The target is the ATP synthase F1 complex delta/epsilon subunit N-terminal domain-containing protein from unclassified Candidatus Saccharibacteria.

Target sequence: MDESETLLSVKIFSPREVYFDGKAQSISAKNDTGQFDILPLHHSFITLLSAGTVSVVQNKGKPKHVEIKKGLLRVKNNQAIVFLDV

Starting binder sequence: EKFIVFFPLNSGEAKELIKLLKKFLKYFKKNRVNSENYKEFLKMAVIFAVALYYWMKNGEVDDEFDIDEEELDGLSKDELIEKLEELLSKQ

A model of the two together, with the target as the first chain:
């Protein structure tokens, strides 16, 4: 069942800065195994993020892009939290 | 509370994760930014440190992995910093 009407709560930040805090249809990122997407209602997941672009597909508006060198991603209970190396 | 965890990690990434968590520990101890999201950030760092320890023991972290998040939710920022420091000292 496609749950596209349900949105992720996404927070992307570092100790110094908040890069995104809001709702999204998906978040895309890269780890050592390659590019991946997280959609709403995804099972619990943690990973180390590789250098590249973290992309947030918002319900309305253009996708938001954050360039990173290294970060951590945790997905649980329809919440995706990314915190970045600074 | 039990949840399903998937943590794809190889040995090179494990070394990078250790370095990253130690770097984050320094930032946390300096208390450079104080926001309500900071505790969530600290909790996440502790979770990754615990998952790393489990991964080193078993070669992977799978859906049988269990983290006591209620215990972490009950800790203050300072207590989370101390726990992260303790976990990283065991590397």
């Amino acid at each position: 069942m496609d749950e596209s009407e349900t949105l992720l709560s996404v927070k992307i930040f570092s100790p110094r800065e908040v890069y995104f805090d809001g709702k999204a249809q998906s978040i895309s990122a890269k780890n050592d195994t390659g590019q991946f997407d997280i959609l709403p209602l995804h099972h619990s997941f943690i990973t180390l993020l590789s250098a590249g672009t973290v992309s947030v597909v918002q319900n309305k508006g253009k996708p938001k892009h954050v360039e990173i060198k290294k970060g951590l991603l945790r997905v649980k209970n329809n919440q995706a939290i990314v915190f970045l190396d600074v | 509370e039990k949840f399903i965890v998937f943590f794809p990690l190889n040995s090179g990434e494990a070394k990078e994760l250790i370095k990253l968590l130690k770097k984050f520990l320094k930032y946390f101890k300096k208390n450079r930014v104080n926001s309500e999201n900071y505790k969530e950030f600290l909790k996440m760092a502790v979770i990754f440190a615990v998952a790393l320890y489990y991964w080193m023991k078993n070669g992977e972290v799978d859906d049988e992995f269990d983290i006591d998040e209620e215990e972490l939710d009950g800790l203050s920022k300072d207590e989370l910093i101390e726990k992260l420091e303790e976990l990283l000292s065991k590397q």

All structures and binding outcomes here are predictions from modeled complexes, not measurements.

Relative to the starting binder, F48→L is predicted to bind far worse. In the binder's second helix, F48 lies against target I46, T47 and L72. Leucine keeps I46 and L72 but loses T47, and binder F7 and P8 give up contacts along the same target strand. Both side chains are hydrophobic, so the ring's size and shape probably matter. The starting binder remains the working design.

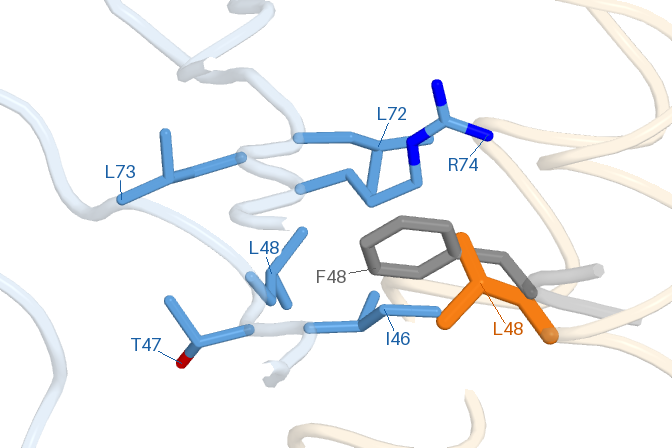
F48→L beside target I46, T47 and L72, with the old side chain gray, the new one orange and target residues blue. These views use one predicted model apiece and draw its polar contacts as dashes; some don't hold up in repeat predictions, and the text doesn't count them.

In the L17→E/L20→K variant, predicted recognition of the target is poorer. Both substitutions put a charge in place of a leucine in the binder's first helix. E17 still touches target L48, but K20 loses the leucine's contacts with target K70, L72 and D85, and the binder shifts position. Charged groups are costly to bury against leucines, which may explain the result. Neither substitution is kept.

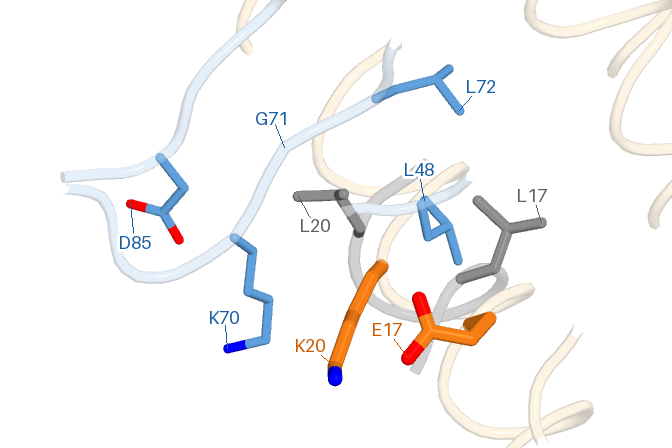
L17→E/L20→K with target L48, K70, L72 and D85.

With M44→F, modeled binding suffers. The flexible methionine, in the binder's second helix, reaches target L72, L73, R74, I81 and F83. Phenylalanine keeps R74, I81 and F83 but misses the leucines, and binder F24 also leaves L72. A rigid, bulky ring seems to fit poorly here, and the working design stays as it is.

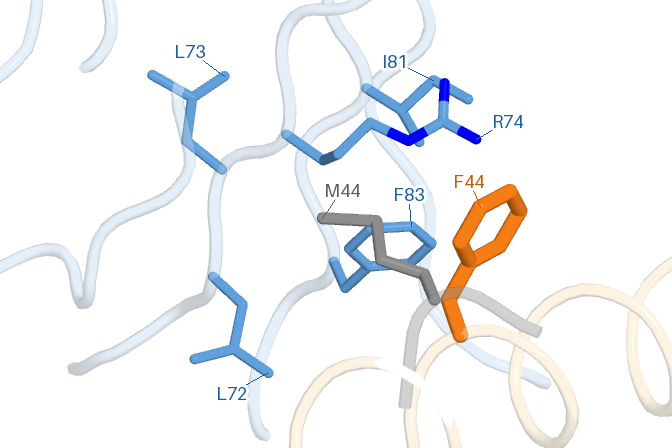
M44→F among target L72, L73, R74, I81 and F83.

Compared with the working design, F24→Y/M44→N is expected to bind better. In the binder's first helix, Y24 keeps the phenylalanine's contact with target L72, reaches V86, and hydrogen-bonds to the backbone of F83 and L84. N44 trades most of methionine's hydrophobic contacts for a hydrogen bond to target R74, while staying against F83. Binder Y27 also gains a hydrogen bond to target R16. Well-placed polar groups plausibly account for the gain, though neither substitution can be credited alone. Both enter the working design.

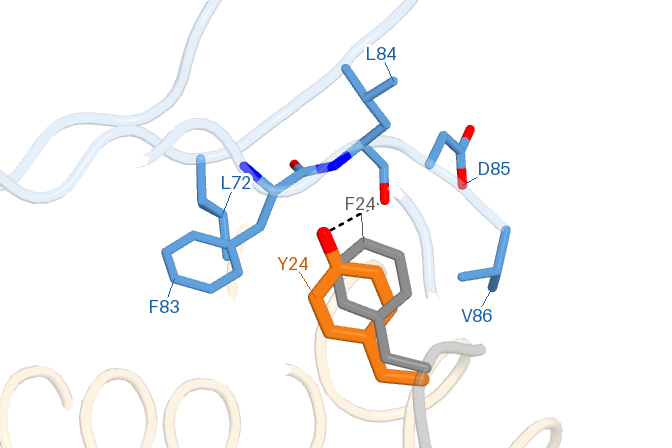
F24→Y with target L72, F83, L84, D85 and V86.

The F48→T/E69→Q variant is predicted to recognize the target less well. Binder F48 now spans target I46, L72, L73, R74 and F83, of which the small threonine retains only L72. In the binder's third helix, neutral Q69 loses the salt bridge that glutamate makes with target R74. Either the reduced hydrophobic cover or the missing charge could be responsible, and the pair is dropped.

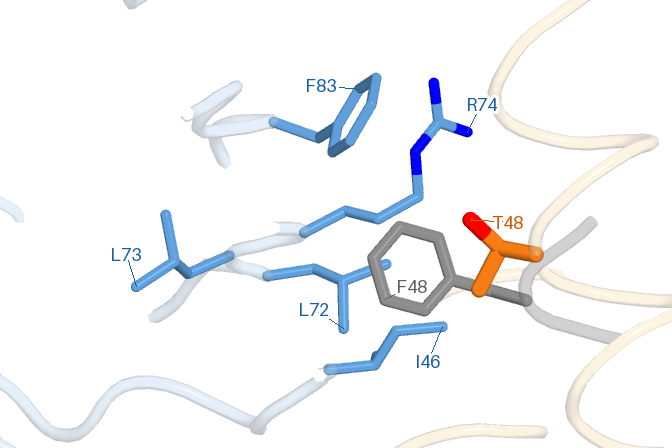
F48→T with target I46, L72, L73, R74 and F83.

On making F7→N/K23→E, computed binding weakens. F7, in a loop near the binder's N-terminus, rests on target I46, whereas asparagine only grazes that region. K23, in the first helix, forms a salt bridge with target D85 and a hydrogen bond to the backbone of V86. Glutamate loses both and would tend to be repelled by D85. The two possible causes cannot be separated, and neither substitution is retained.

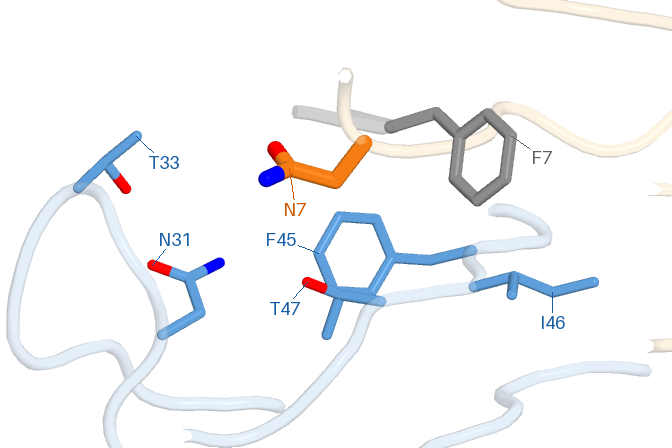
F7→N near target F45, I46 and T47.

Against the working design, N10→S/L20→T is predicted to bind worse. At binder loop position 10, both side chains only brush target D32. The clearer change is in the first helix, where L20 covers target G71, L72 and D85 and the shorter threonine hardly reaches the surface. Binder K23 and Y24 also lose hydrogen bonds to the target backbone. Lost hydrophobic reach is a likely explanation, and the pair is set aside.

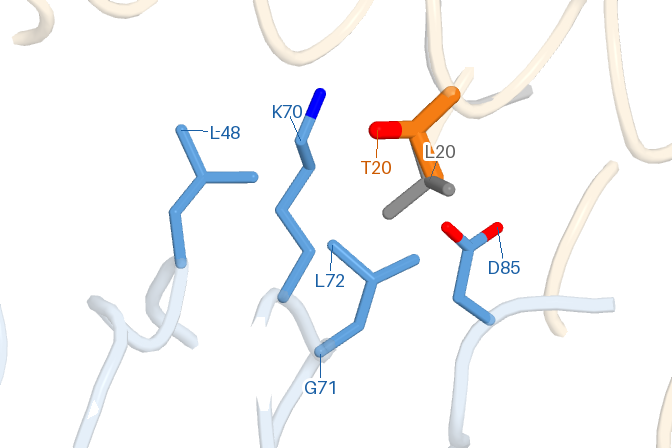
L20→T beside target K70, G71, L72 and D85.

In the Y27→L variant, modeled recognition is far poorer. Y27, in the binder's first helix, lies against target P15 and V86 and hydrogen-bonds to R16. Leucine keeps only P15, and nearby binder Y24 loses its contact with target L72 and its bond to the F83 backbone. The tyrosine appears both to grip the target's loops and to steady its neighbor, and it stays.

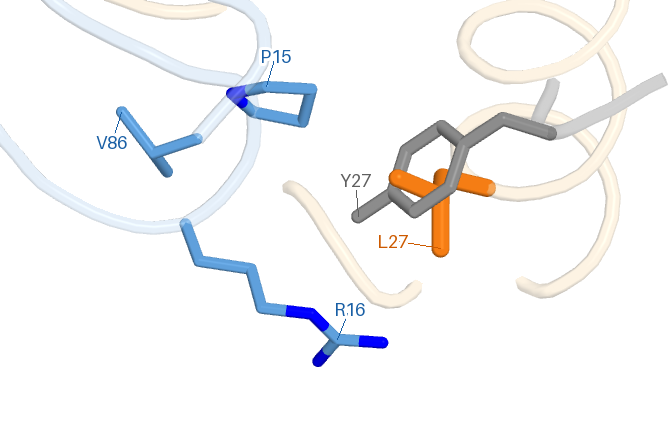
Y27→L with target P15, R16 and V86.

With F6→E/F48→L, predicted binding declines. Binder loop residue F6 touches target N31, T33 and F45, while glutamate turns to H43 and forms a hydrogen bond there. Binder L48 retains target I46, L72 and F83 but loses L73 and R74. The new polar contact apparently cannot make up for removing two aromatic rings, so the working design is unchanged.

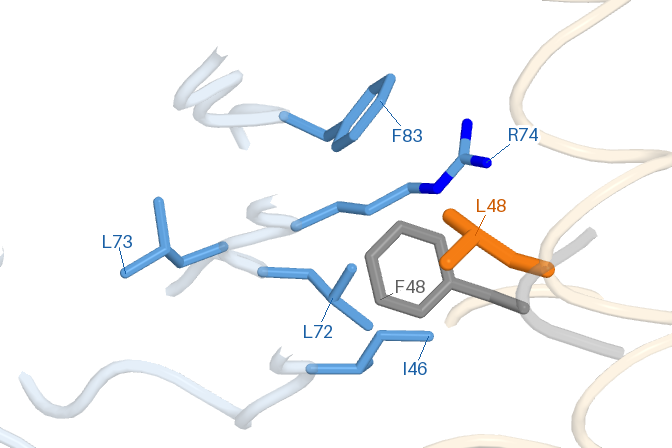
F48→L against target I46, L72, L73, R74 and F83.

Relative to the working design, Y24→H is expected to bind far worse. Histidine still hydrogen-bonds to the backbone of target L84 and touches P15, F83, D85 and V86, but it loses L72 and the bond to the F83 backbone. Binder K23 and Y27 lose their hydrogen bonds to target V86 and R16 as well. The shorter ring probably cannot place its polar group where tyrosine does, and being polar and aromatic is not enough. Y24 is retained.

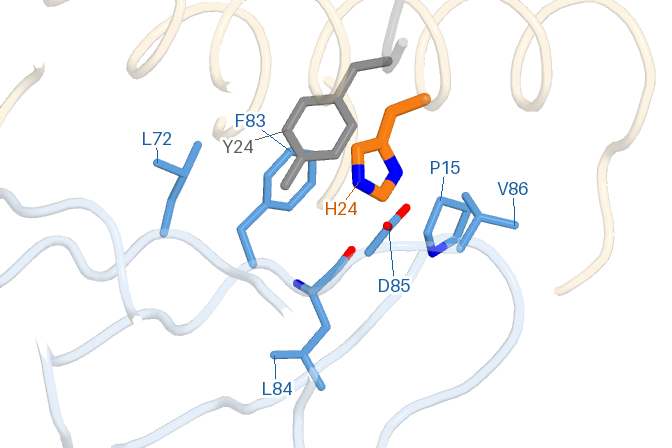
Y24→H with target P15, L72, F83, L84, D85 and V86.

For the F3→S/D66→E variant, computed recognition is better. In the binder's first strand, F3 by now only skims target H43, whereas serine meets K76 and hydrogen-bonds to it. Binder F7 and P8 also regain contact with target T47 and F45, respectively. Position 66, in the second strand, has no lasting contact with the target as either acid. Swapping a little-used ring for a small polar group is the more visible explanation, but an indirect effect of E66 remains possible. Both are carried forward.

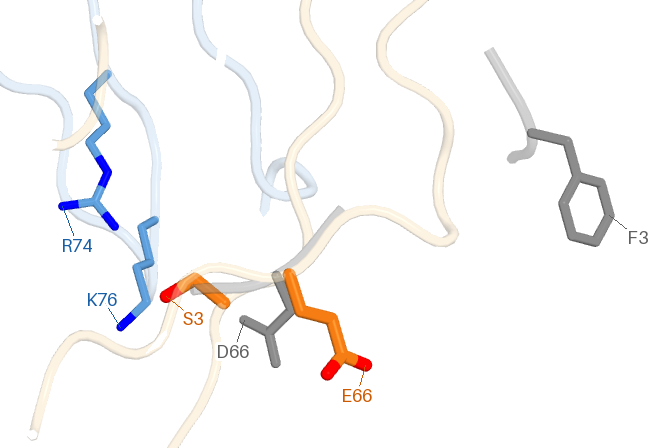
F3→S/D66→E with target R74 and K76, the old binder overlaid on the new pose.

After L17→I/I47→V, modeled binding suffers. In the binder's first helix, I17 keeps target L72 and adds L48, and in the second, V47 touches target R74 just as isoleucine does. These direct contacts do not explain the decline. Farther away, binder I4 and N10 lose hydrogen bonds to target S44 and D32, so even these conservative substitutions may alter how the binder sits. They are discarded.

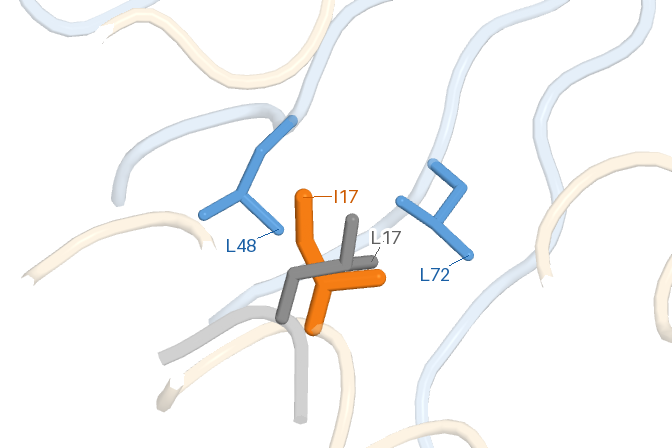
L17→I beside target L48 and L72.

Compared with the working design, F7→M/Y27→M is predicted to bind far worse. Binder M7 makes only glancing contact with target I46 and T47, where the ring rests firmly, and neighboring F6 and P8 come away from target F45. Binder M27 keeps target P15 and V86 but loses R16. A flexible hydrophobic chain seems a poor stand-in for a ring at one or both positions, and F7 and Y27 remain.

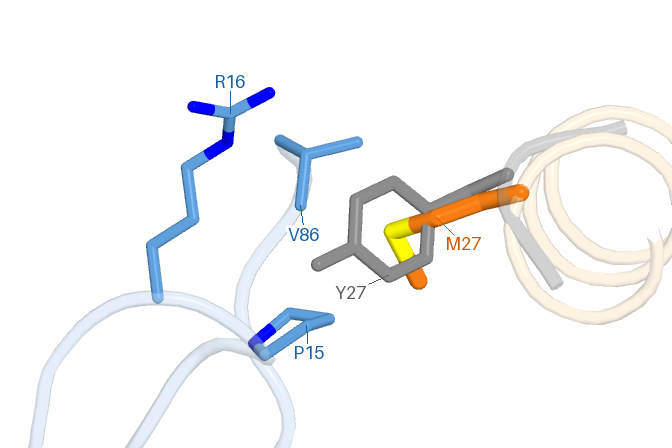
Y27→M with target P15, R16 and V86.

In the F6→Y/N44→F variant, predicted recognition is much poorer. Binder Y6 preserves the contact with target F45 and the backbone hydrogen bond to I46, and adds a backbone bond to S44. Binder F44 touches target R74 and I81, but gives up asparagine's hydrogen bond to R74 and its contact with F83. Since phenylalanine at 44 also fares worse on its own, it is the stronger suspect, though Y6 is not cleared. Neither is adopted.

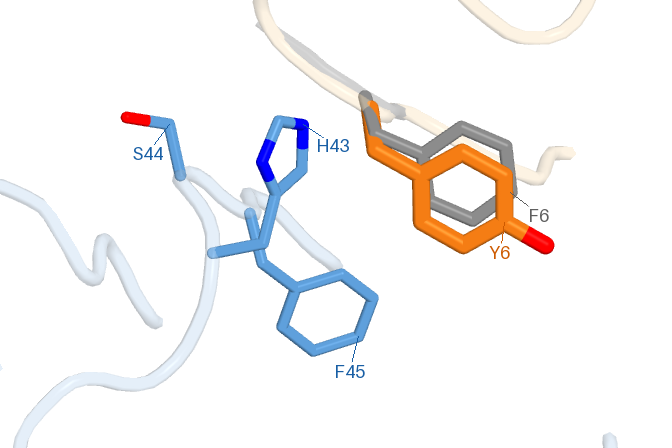
F6→Y near target H43, S44 and F45.

With A45→V, computed binding improves. Neither side chain at this position in the binder's second helix holds a contact with the target, so the effect is presumably indirect. Binder Y24 gains contact with target L84 and D85, and binder F28 reaches target P15, although binder I4, P8 and L17 lose contacts. The larger valine may adjust how the binder's helices sit together. V45 joins the working design.

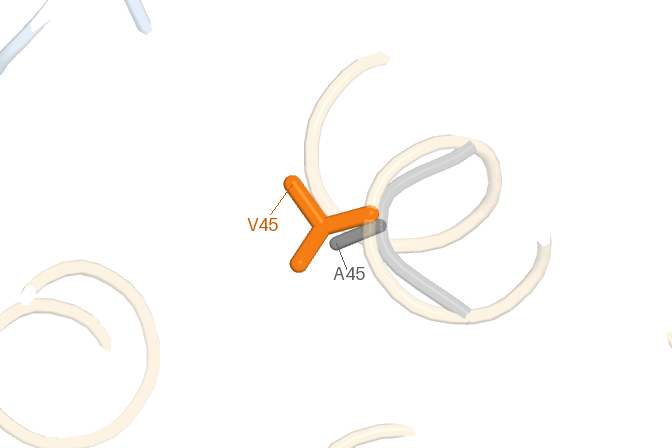
A45→V, with no target residue close enough to be drawn.

Against this updated working design, F6→E/F48→L is expected to bind far worse. Binder E6 again hydrogen-bonds to target H43, this time keeping F45 and the backbone bond to I46. Binder L48 keeps target I46 and F83 but exchanges L72 for R74, while binder F7 loses target T47 and N10 loses its bond to target D32. The result agrees with leucine's poor showing alone at 48, though E6 may contribute. The pair is left out.

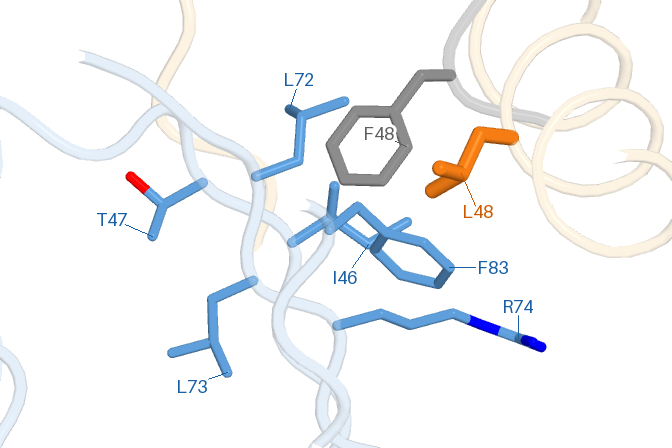
F48→L with target I46, T47, L72, R74 and F83.

The N31→Q/F41→L variant shows far poorer modeled recognition. Binder N31, in the loop after the first helix, hydrogen-bonds to target R16, and the longer glutamine loses that bond. In the second helix, F41 spreads over target F13, S14, P15 and F83, while leucine touches only the phenylalanines. Binder K23 and Y24 also lose bonds to the target backbone. Either substitution could loosen this end of the interface, and neither is kept.

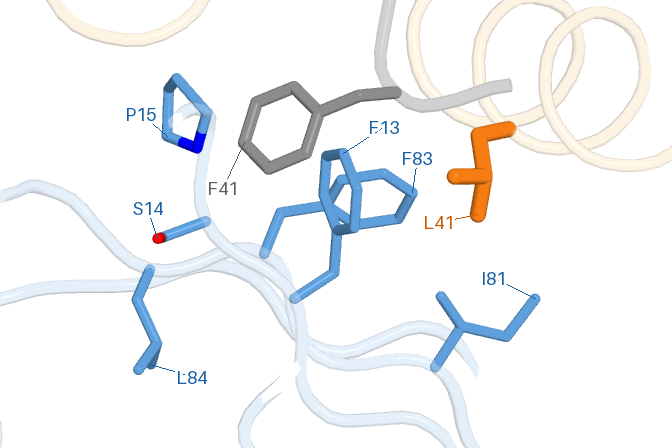
F41→L among target F13, S14, P15 and F83.

On making F7→N/V61→L, predicted binding weakens. Binder N7 lets go of target I46 and T47. In another binder loop, L61 reaches target S44, F45 and I46, where valine has no stable contact. However, binder V5 leaves target I46, and F6 loses its backbone hydrogen bond to it. The new contacts apparently do not compensate for displacing the N-terminal loop, and the working design stands.

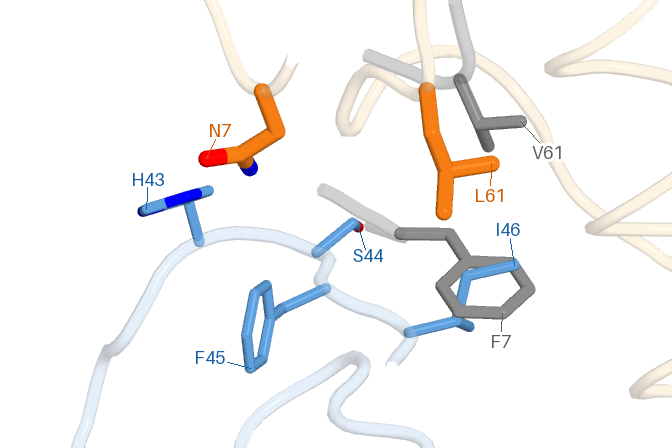
F7→N/V61→L with target H43, S44, F45 and I46, the old binder overlaid on the new pose.

Relative to the working design, A51→M is predicted to bind worse. Alanine, in the binder's second helix, just brushes target I46, and methionine makes fuller contact with it. Yet binder F7 loses target T47 and binder Y24 loses target L72. The added bulk may push established contacts out of place, so A51 stays.

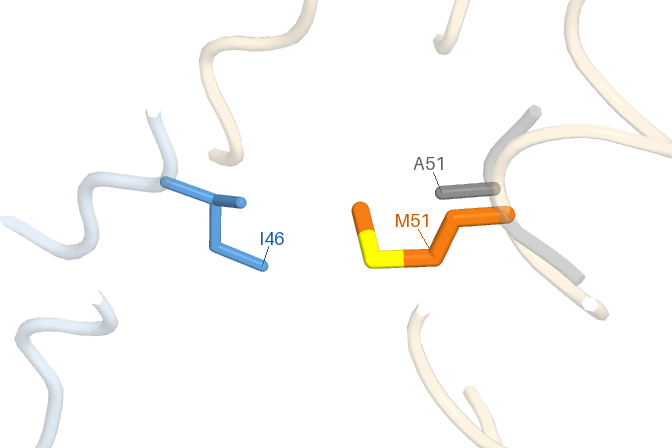
A51→M beside target I46.

The best design overall carries F3→S/F24→Y/M44→N/A45→V/D66→E. It is predicted to bind far better than the starting binder, and its interface is modeled with confidence.

Final binder sequence: EKSIVFFPLNSGEAKELIKLLKKYLKYFKKNRVNSENYKEFLKNVVIFAVALYYWMKNGEVDDEFEIDEEELDGLSKDELIEKLEELLSKQ

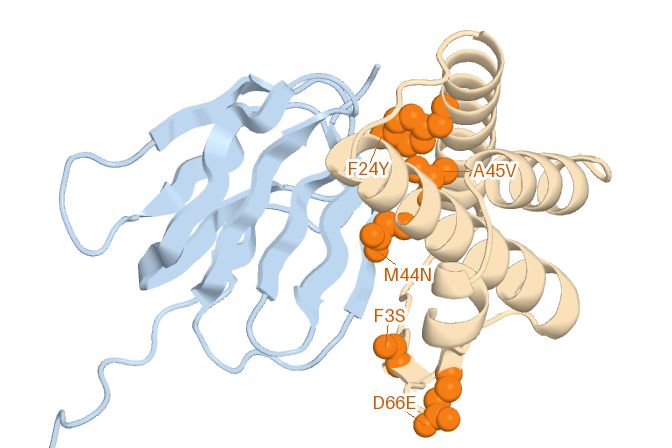
The final complex, with the target pale blue, the binder pale orange and side chains that differ from the start shown as orange spheres.

For this target, the predictions favor a hydrophobic, largely aromatic center bordered by precisely placed polar groups. The evidence from single substitutions is clearest for binder F48, which covers target I46, L72 and F83, for Y24, which hydrogen-bonds to the backbone of target F83 and L84, and for Y27, which joins target P15, R16 and V86. Valine is preferred to alanine at binder 45, apparently as support from behind the interface.

Paired substitutions suggest, less firmly, keeping binder F6 and F7 along target F45 to T47, F41 over target F13 to P15 and F83, and L20 against target G71 and L72. Among the binder's polar residues, the models favor N44 and E69 facing target R74, K23 facing target D85, and N31 facing target R16. Serine at binder 3 and glutamate at 66 are supported only as a pair.

The predictions argue against smaller or more flexible replacements for the central rings, against charged or short polar side chains at binder 20, and against phenylalanine at 44 or methionine at 51. They do not reward an extra contact that displaces the ones around it.